The target is a mannitol/fructose-specific phosphotransferase system IIA component (Ntr-type) from Treponema, possibly a single domain of the protein.

Target sequence: MVLQQIFSENTIIMNLESESKDELFHEMVQKIVDACPAVDRKAALESLFSREEKMTTGIVYQVAIPHGVMDSIDTACGAVGISKKGIEYGSLDGNAVHYVFMFLFSADDNSGHLKALKELSCLLQKPDFTRKLSDASSPKEVLSLLRDTE

Starting nanobody: QVQLVESGGGLVQAGGSLRLSCTASGRDFSSYDMAWFRQAPGKERDRVSAIFVLFGFIWYHDSVKGRFTISRDNAKNTVYLQMNSLKPEDTAVYYCAAFNFVGGSLPEEGYYWGQGTQVTVSS

A model of the two together, with the target as the first chain:
Amino acid sequence: MVLQQIFSENTIIMNLESESKDELFHEMVQKIVDACPAVDRKAALESLFSREEKMTTGIVYQVAIPHGVMDSIDTACGAVGISKKGIEYGSLDGNAVHYVFMFLFSADDNSGHLKALKELSCLLQKPDFTRKLSDASSPKEVLSLLRDTE
Amino acid sequence: QVQLVESGGGLVQAGGSLRLSCTASGRDFSSYDMAWFRQAPGKERDRVSAIFVLFGFIWYHDSVKGRFTISRDNAKNTVYLQMNSLKPEDTAVYYCAAFNFVGGSLPEEGYYWGQGTQVTVSS
Repeated sequence: MVLQQIFSENTIIMNLESESKDELFHEMVQKIVDACPAVDRKAALESLFSREEKMTTGIVYQVAIPHGVMDSIDTACGAVGISKKGIEYGSLDGNAVHYVFMFLFSADDNSGHLKALKELSCLLQKPDFTRKLSDASSPKEVLSLLRDTE
Repeated sequence: QVQLVESGGGLVQAGGSLRLSCTASGRDFSSYDMAWFRQAPGKERDRVSAIFVLFGFIWYHDSVKGRFTISRDNAKNTVYLQMNSLKPEDTAVYYCAAFNFVGGSLPEEGYYWGQGTQVTVSS
């Protein structure tokens, strides 16, 4: 399970405070930096915003998948955020974002990128996955949901 | 690197149908997300539809939802846009695009572009 290696209890935010994409990136990157001290905050933000400028990572299902690639890390790091009020993200479907999966990938691990996103795609296709996320009461419960890729 | 060639454009009466094709050459077609864009004279290029590999998602702009259908055939390295119930406002050059929603290396513009195919809908 690649997702369980990328996310930890320390990088799961049960109720995001942000209302905009810019606020969101800063809020979630702070969680990643706190849990993964090797991650440089400025470089992470630059990577994420640079990718987002090319095409929004908010697509459907009230989900966004902001991501960036970094030369300076050996292993992927990430954060999961749940917003009860919703975030003005500029998604393709025009809806507010409530579920955010942020990834910082290592430039040296191309197969890891695809594997992580394939696992997430399988979870997102399950009919109750996002509802179970919003009903979750702890970071531990969120991690348990990420484990069930069947 | 991927090269894209659109075909299937032409002149059609309002209410008619056309099927656009975009054939890719180069490696790894099945790993690219694909999109259709259109550009009317004097306007910016607008996104019409997209089909995403990793999520199996298909997206349509509201102005074409219910009338247009995107699909792909990885064995033929081809993506299609079936356009039904065409309206004069659908008149544009239609462009096929390939991109990677996820990845560390994106094309310079975020997309690889085809040359475009003209669609003209007469009233």

The site spans helices, a strand and loops. The nanobody's CDR2 meets target residues including I59, L92 and L117, while CDR3 reaches R51, K54, M55 and H67. Numbering is sequential along each chain, with no antibody scheme. None of these binders has been made or assayed, and all structures and binding outcomes are computed.

Problem: What do F52I and L54P do in CDR2?

Solution: The variant is predicted to bind worse and has no reliable pose. Binder F52 originally rests on target I59 and L92, and binder L54 on target L114 and L117. Losing the ring or constraining the backbone with proline could spoil that fit. The current lead is still the starting design.

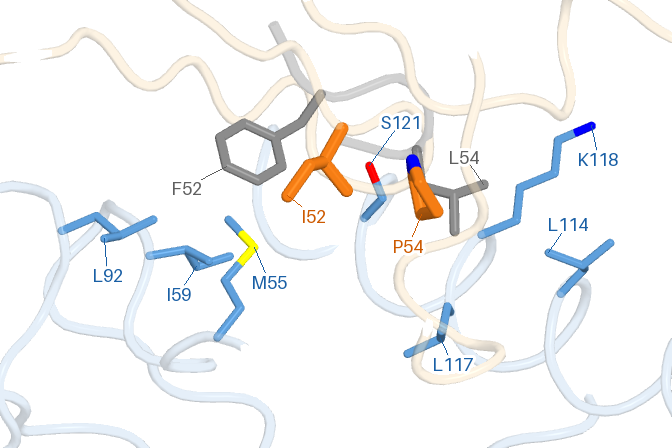
L54P and F52I near target I59, L92, L114 and L117, with old side chains gray, new ones orange and the target blue. Dashes in these pictures mark polar contacts in a single prediction; the text follows the consensus of the predictions, so the two can differ.

Problem: How do F55Y and F57Y fare?

Solution: Predicted binding is worse, and the placement is uncertain. Binder F55 lies against target I65 and S121, and binder F57 against target I59, V60 and Y61. These largely nonpolar surroundings may not suit added hydroxyls.

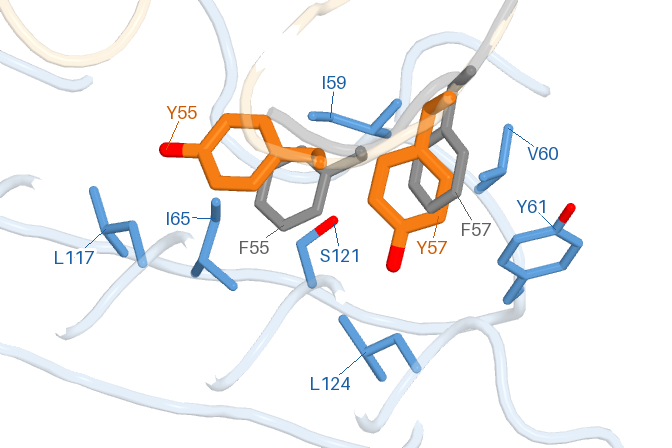
F55Y and F57Y with target I59, V60, Y61, I65 and S121.

Problem: What about F52N, L54M, F55Y and F99Y together?

Solution: This design is expected to bind worse and cannot be confidently placed. Three phenylalanines become more polar, including binder F99, which sits on target M55. Weaker hydrophobic packing is plausible, but no single mutation can be blamed.

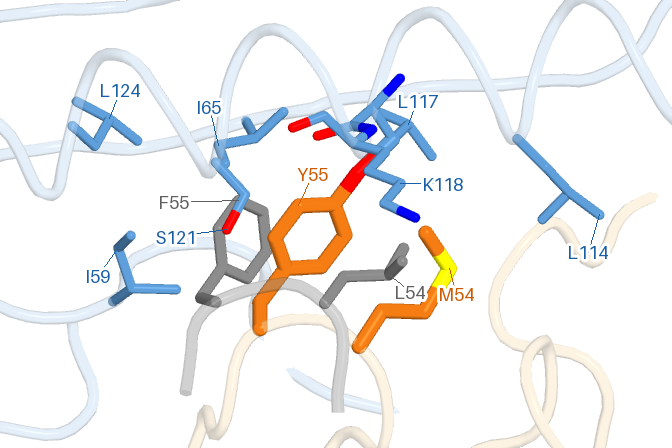
F55Y and L54M with target I65, L114, L117 and S121.

Problem: What follows from F52V with F101R?

Solution: Binding is modelled as worse, with no dependable pose. Binder F101 in CDR3 nestles against target T57, I59 and I65, while its backbone hydrogen-bonds to target R51 and H67. Arginine may bring an unwelcome charge there, and valine offers target L92 less surface than F52 does.

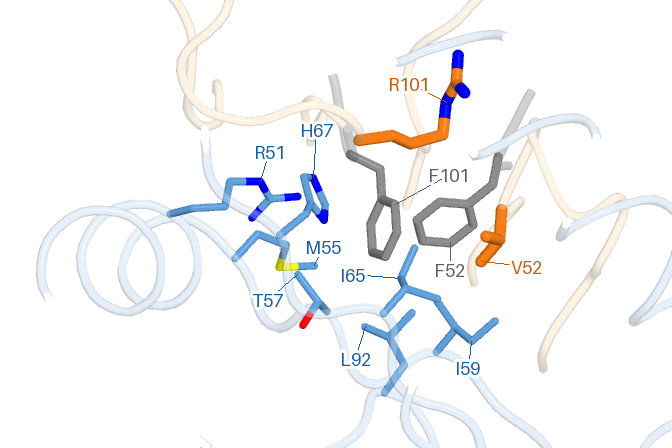
F101R and F52V with target R51, T57, I59, H67 and L92.

Problem: How does F55Y fare alongside F57R?

Solution: The pair is predicted to bind worse, and its position is unresolved. A hydroxyl near target I65 and a charge near target V60 may both disturb nonpolar packing.

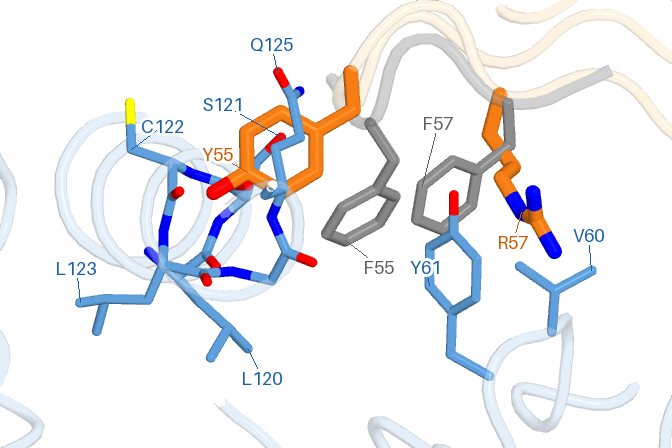
F55Y and F57R, laid onto the earlier pose, with target V60, Y61, S121 and L124.

Problem: What do L106I and Y111V change in CDR3?

Solution: Predicted binding stays about the same. Binder I106 keeps the leucine's contact with target K54 and adds target M55, while V111 loses the tyrosine's faint touch on both. The pose shifts, trading some CDR2 contacts for others, and neither mutation is kept.

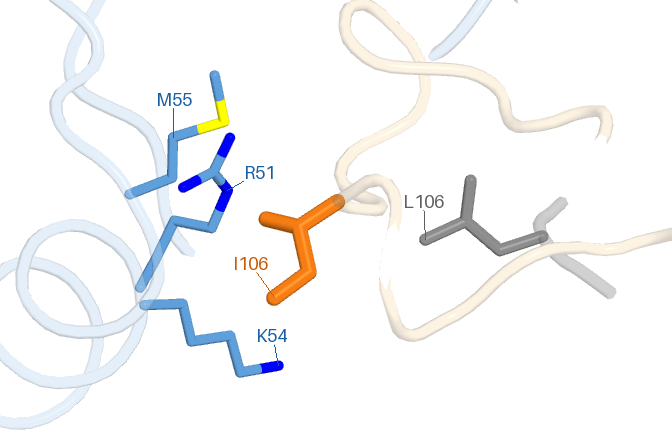
L106I with target R51, K54 and M55, the old binder laid onto the new pose.

Problem: What happens with G103D and G104L?

Solution: The nanobody is predicted to bind better, and this becomes the current lead. Both glycines only graze the target. In a shifted pose, binder L104 lies against target R51 and M55 and makes a backbone hydrogen bond to target K54, while binder D103 just brushes target H113. The leucine's added surface may help, though this step does not isolate it.

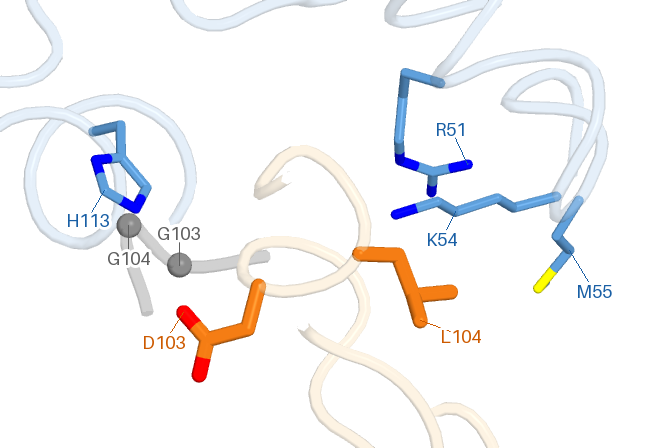
G104L and G103D with target R51, K54, M55 and H113, the old binder laid onto the new pose.

Problem: What is the effect of G56K and G110F?

Solution: The computed binding is far better, and both are carried forward. Neither glycine has a steady contact. Binder K56 now leans on target Q125, and binder F110 covers target R51, K54 and M55, whose long side chains can offer a ring nonpolar surface. Binder F101 and V102 also gain backbone hydrogen bonds to target H67 and H113, respectively.

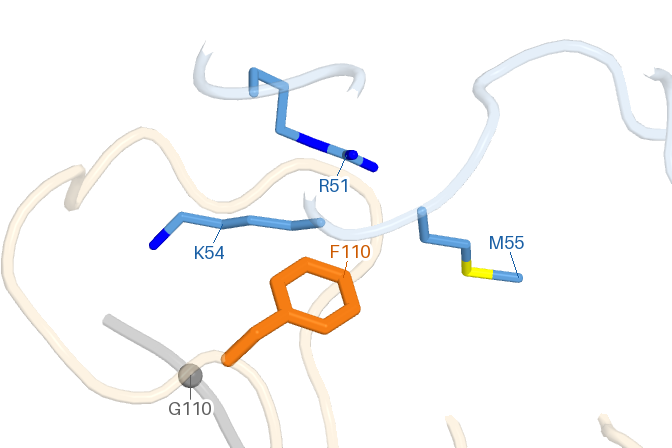
G110F with target R51, K54 and M55.

Problem: How does the current lead respond to F55Q and V102L?

Solution: It is predicted to bind far worse, with no trustworthy pose. Binder F55 sits among target I59, I65, S121 and L124, where a polar amide probably fits poorly. Binder V102 touches target L117, and leucine's share in the loss is unknown.

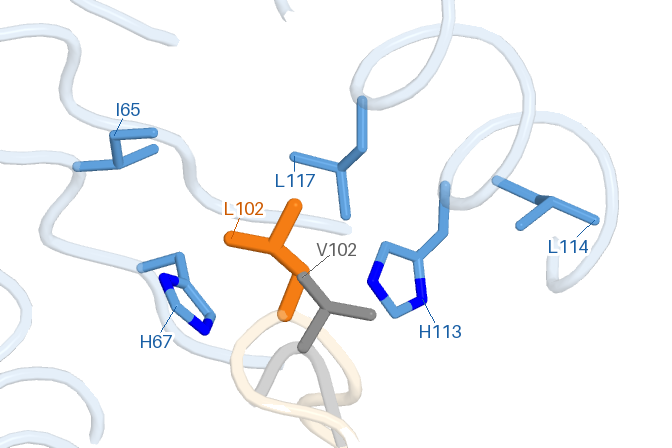
V102L with target I65, H67, H113 and L117.

Problem: What about W59R with F101G?

Solution: Far worse binding is predicted, and no convincing pose emerges. Binder W59 rests on target L92 and hydrogen-bonds to its backbone, while binder F101 covers target T57 and I59. Removing both rings probably strips away central packing.

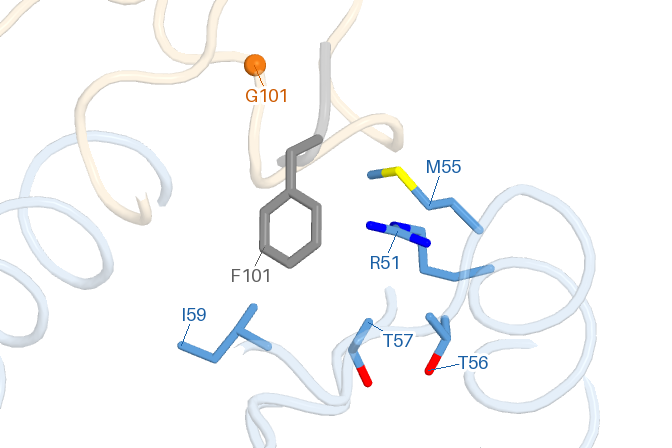
F101G with target R51, M55, T57 and I59.

Problem: What do L106K and Y111Q do?

Solution: The variant is expected to bind far worse. Binder L106 and Y111 only skim the region around target K54, and neither replacement makes steady contact. Binder V102 loses its hydrogen bond to target H113. These small changes hardly explain the drop, though the new lysine might be repelled by target R51 and K54.

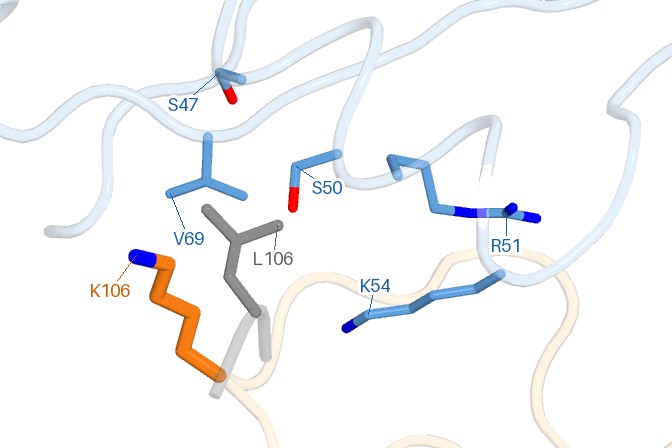
L106K with target S50, R51 and K54.

Problem: How do L54I, F55M, F57V and V102F fare together?

Solution: They are predicted to bind better, and all four enter the current lead. Binder I54 keeps the leucine's contacts with target L117, K118 and S121. Binder M55 touches fewer residues than the ring but retains target I65 and forms a backbone hydrogen bond to target S121. Binder V57 meets target Y61 as well as V60, and binder F102 extends onto target I65 and H67. All four remain hydrophobic, so the gain may come from better-distributed bulk.

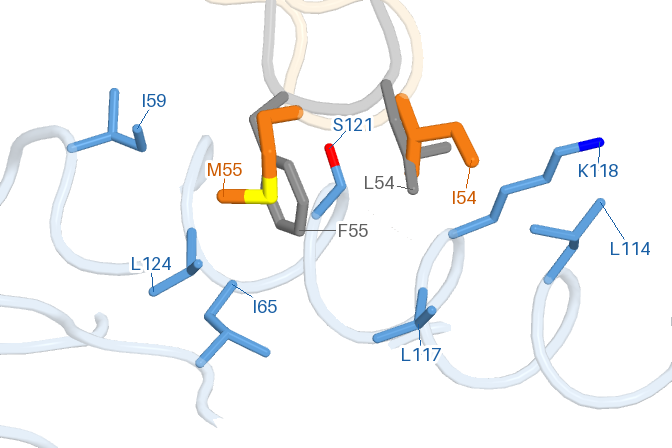
F55M and L54I with target I65, L117, K118 and S121.

Problem: What comes of I54T and L104Y?

Solution: Predicted binding is worse. Binder T54 keeps the backbone hydrogen bond to target S121 but loses the packing against target L117 and K118. Binder L104, by now on target F105 and H113, gives way to a tyrosine that leaves F105 and hydrogen-bonds to the backbone of target S106 and D109. Binder D103 gains a salt bridge to target K54, but the new polar contacts apparently do not offset the losses.

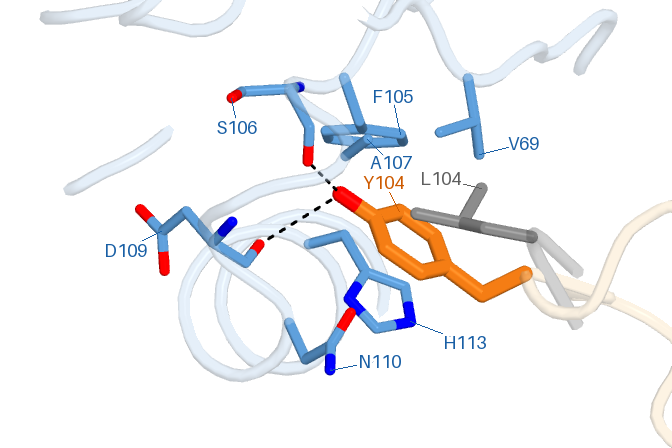
L104Y with target V69, F105, S106, D109 and H113.

Problem: What results from V57I, F102Y, L104F and Y111N?

Solution: This combination is modelled to bind far worse. Binder I57 and F104 reach more of the target, but Y102 loses target I65, H67 and the hydrogen bond to H113. Binder N111 has no steady contact, and binder F110 slips off target R51 and M55. The rings at 102 and 104 may compete for space.

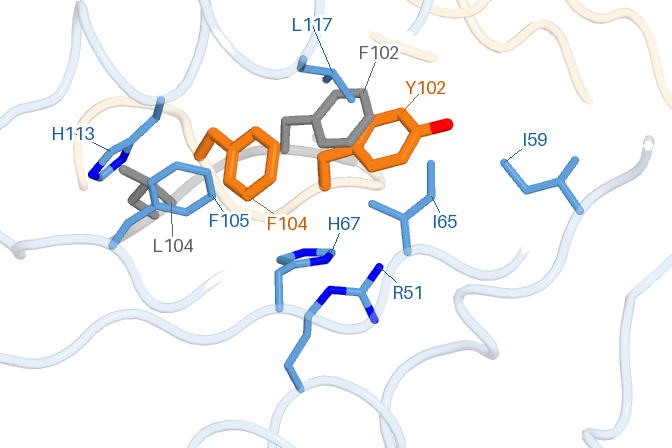
L104F and F102Y with target I65, H67, F105, H113 and L117, the old binder laid onto the new pose.

Problem: What do F101Q and Y111R do?

Solution: The design is predicted to bind far worse. Binder Q101 hydrogen-bonds to the backbone of target T56 but gives up target T57, I59 and H67. Binder R111 bonds to the backbone of target K54, while neighbouring F110 loses target M55. Hydrogen bonds again seem a poor exchange for packing.

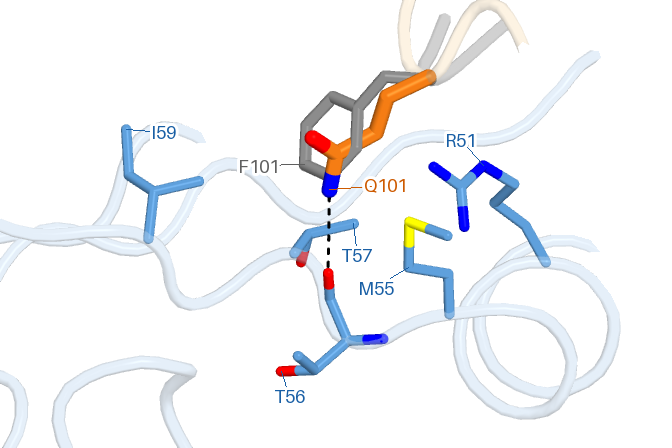
F101Q with target R51, M55, T56, T57 and I59.

The best design comes from step 12 and carries L54I, F55M, G56K, F57V, V102F, G103D, G104L and G110F. It is predicted to bind far better than the start, with a confidently modelled interface.

Final nanobody: QVQLVESGGGLVQAGGSLRLSCTASGRDFSSYDMAWFRQAPGKERDRVSAIFVIMKVIWYHDSVKGRFTISRDNAKNTVYLQMNSLKPEDTAVYYCAAFNFFDLSLPEEFYYWGQGTQVTVSS

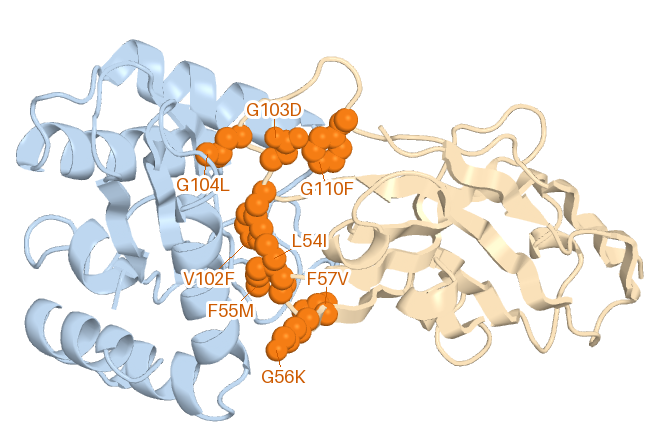
The final complex, target pale blue and binder pale orange, with changed side chains as orange spheres.

For this target, the predictions favor broad hydrophobic coverage, though mutations always come in groups and individual roles are inferred. Keep aromatic binder F52 and W59 on target L92, and F101 on target M55, T57 and I59. Binder positions 54, 55 and 57 suit nonpolar side chains facing target L117, I65 and V60, respectively, and need not be aromatic. The favored CDR3 also puts F102 against target I65 and H67, L104 against target F105 and H113, and F110 over target R51, K54 and M55, while K56 in CDR2 reaches target Q125.

Preserve the backbone hydrogen bonds to target R51, H67, H113 and S121. Avoid polar or charged replacements at the hydrophobic contacts, even tyrosine for phenylalanine, and be wary of them at binder 106 and 111, where they appear only in designs predicted to bind far worse.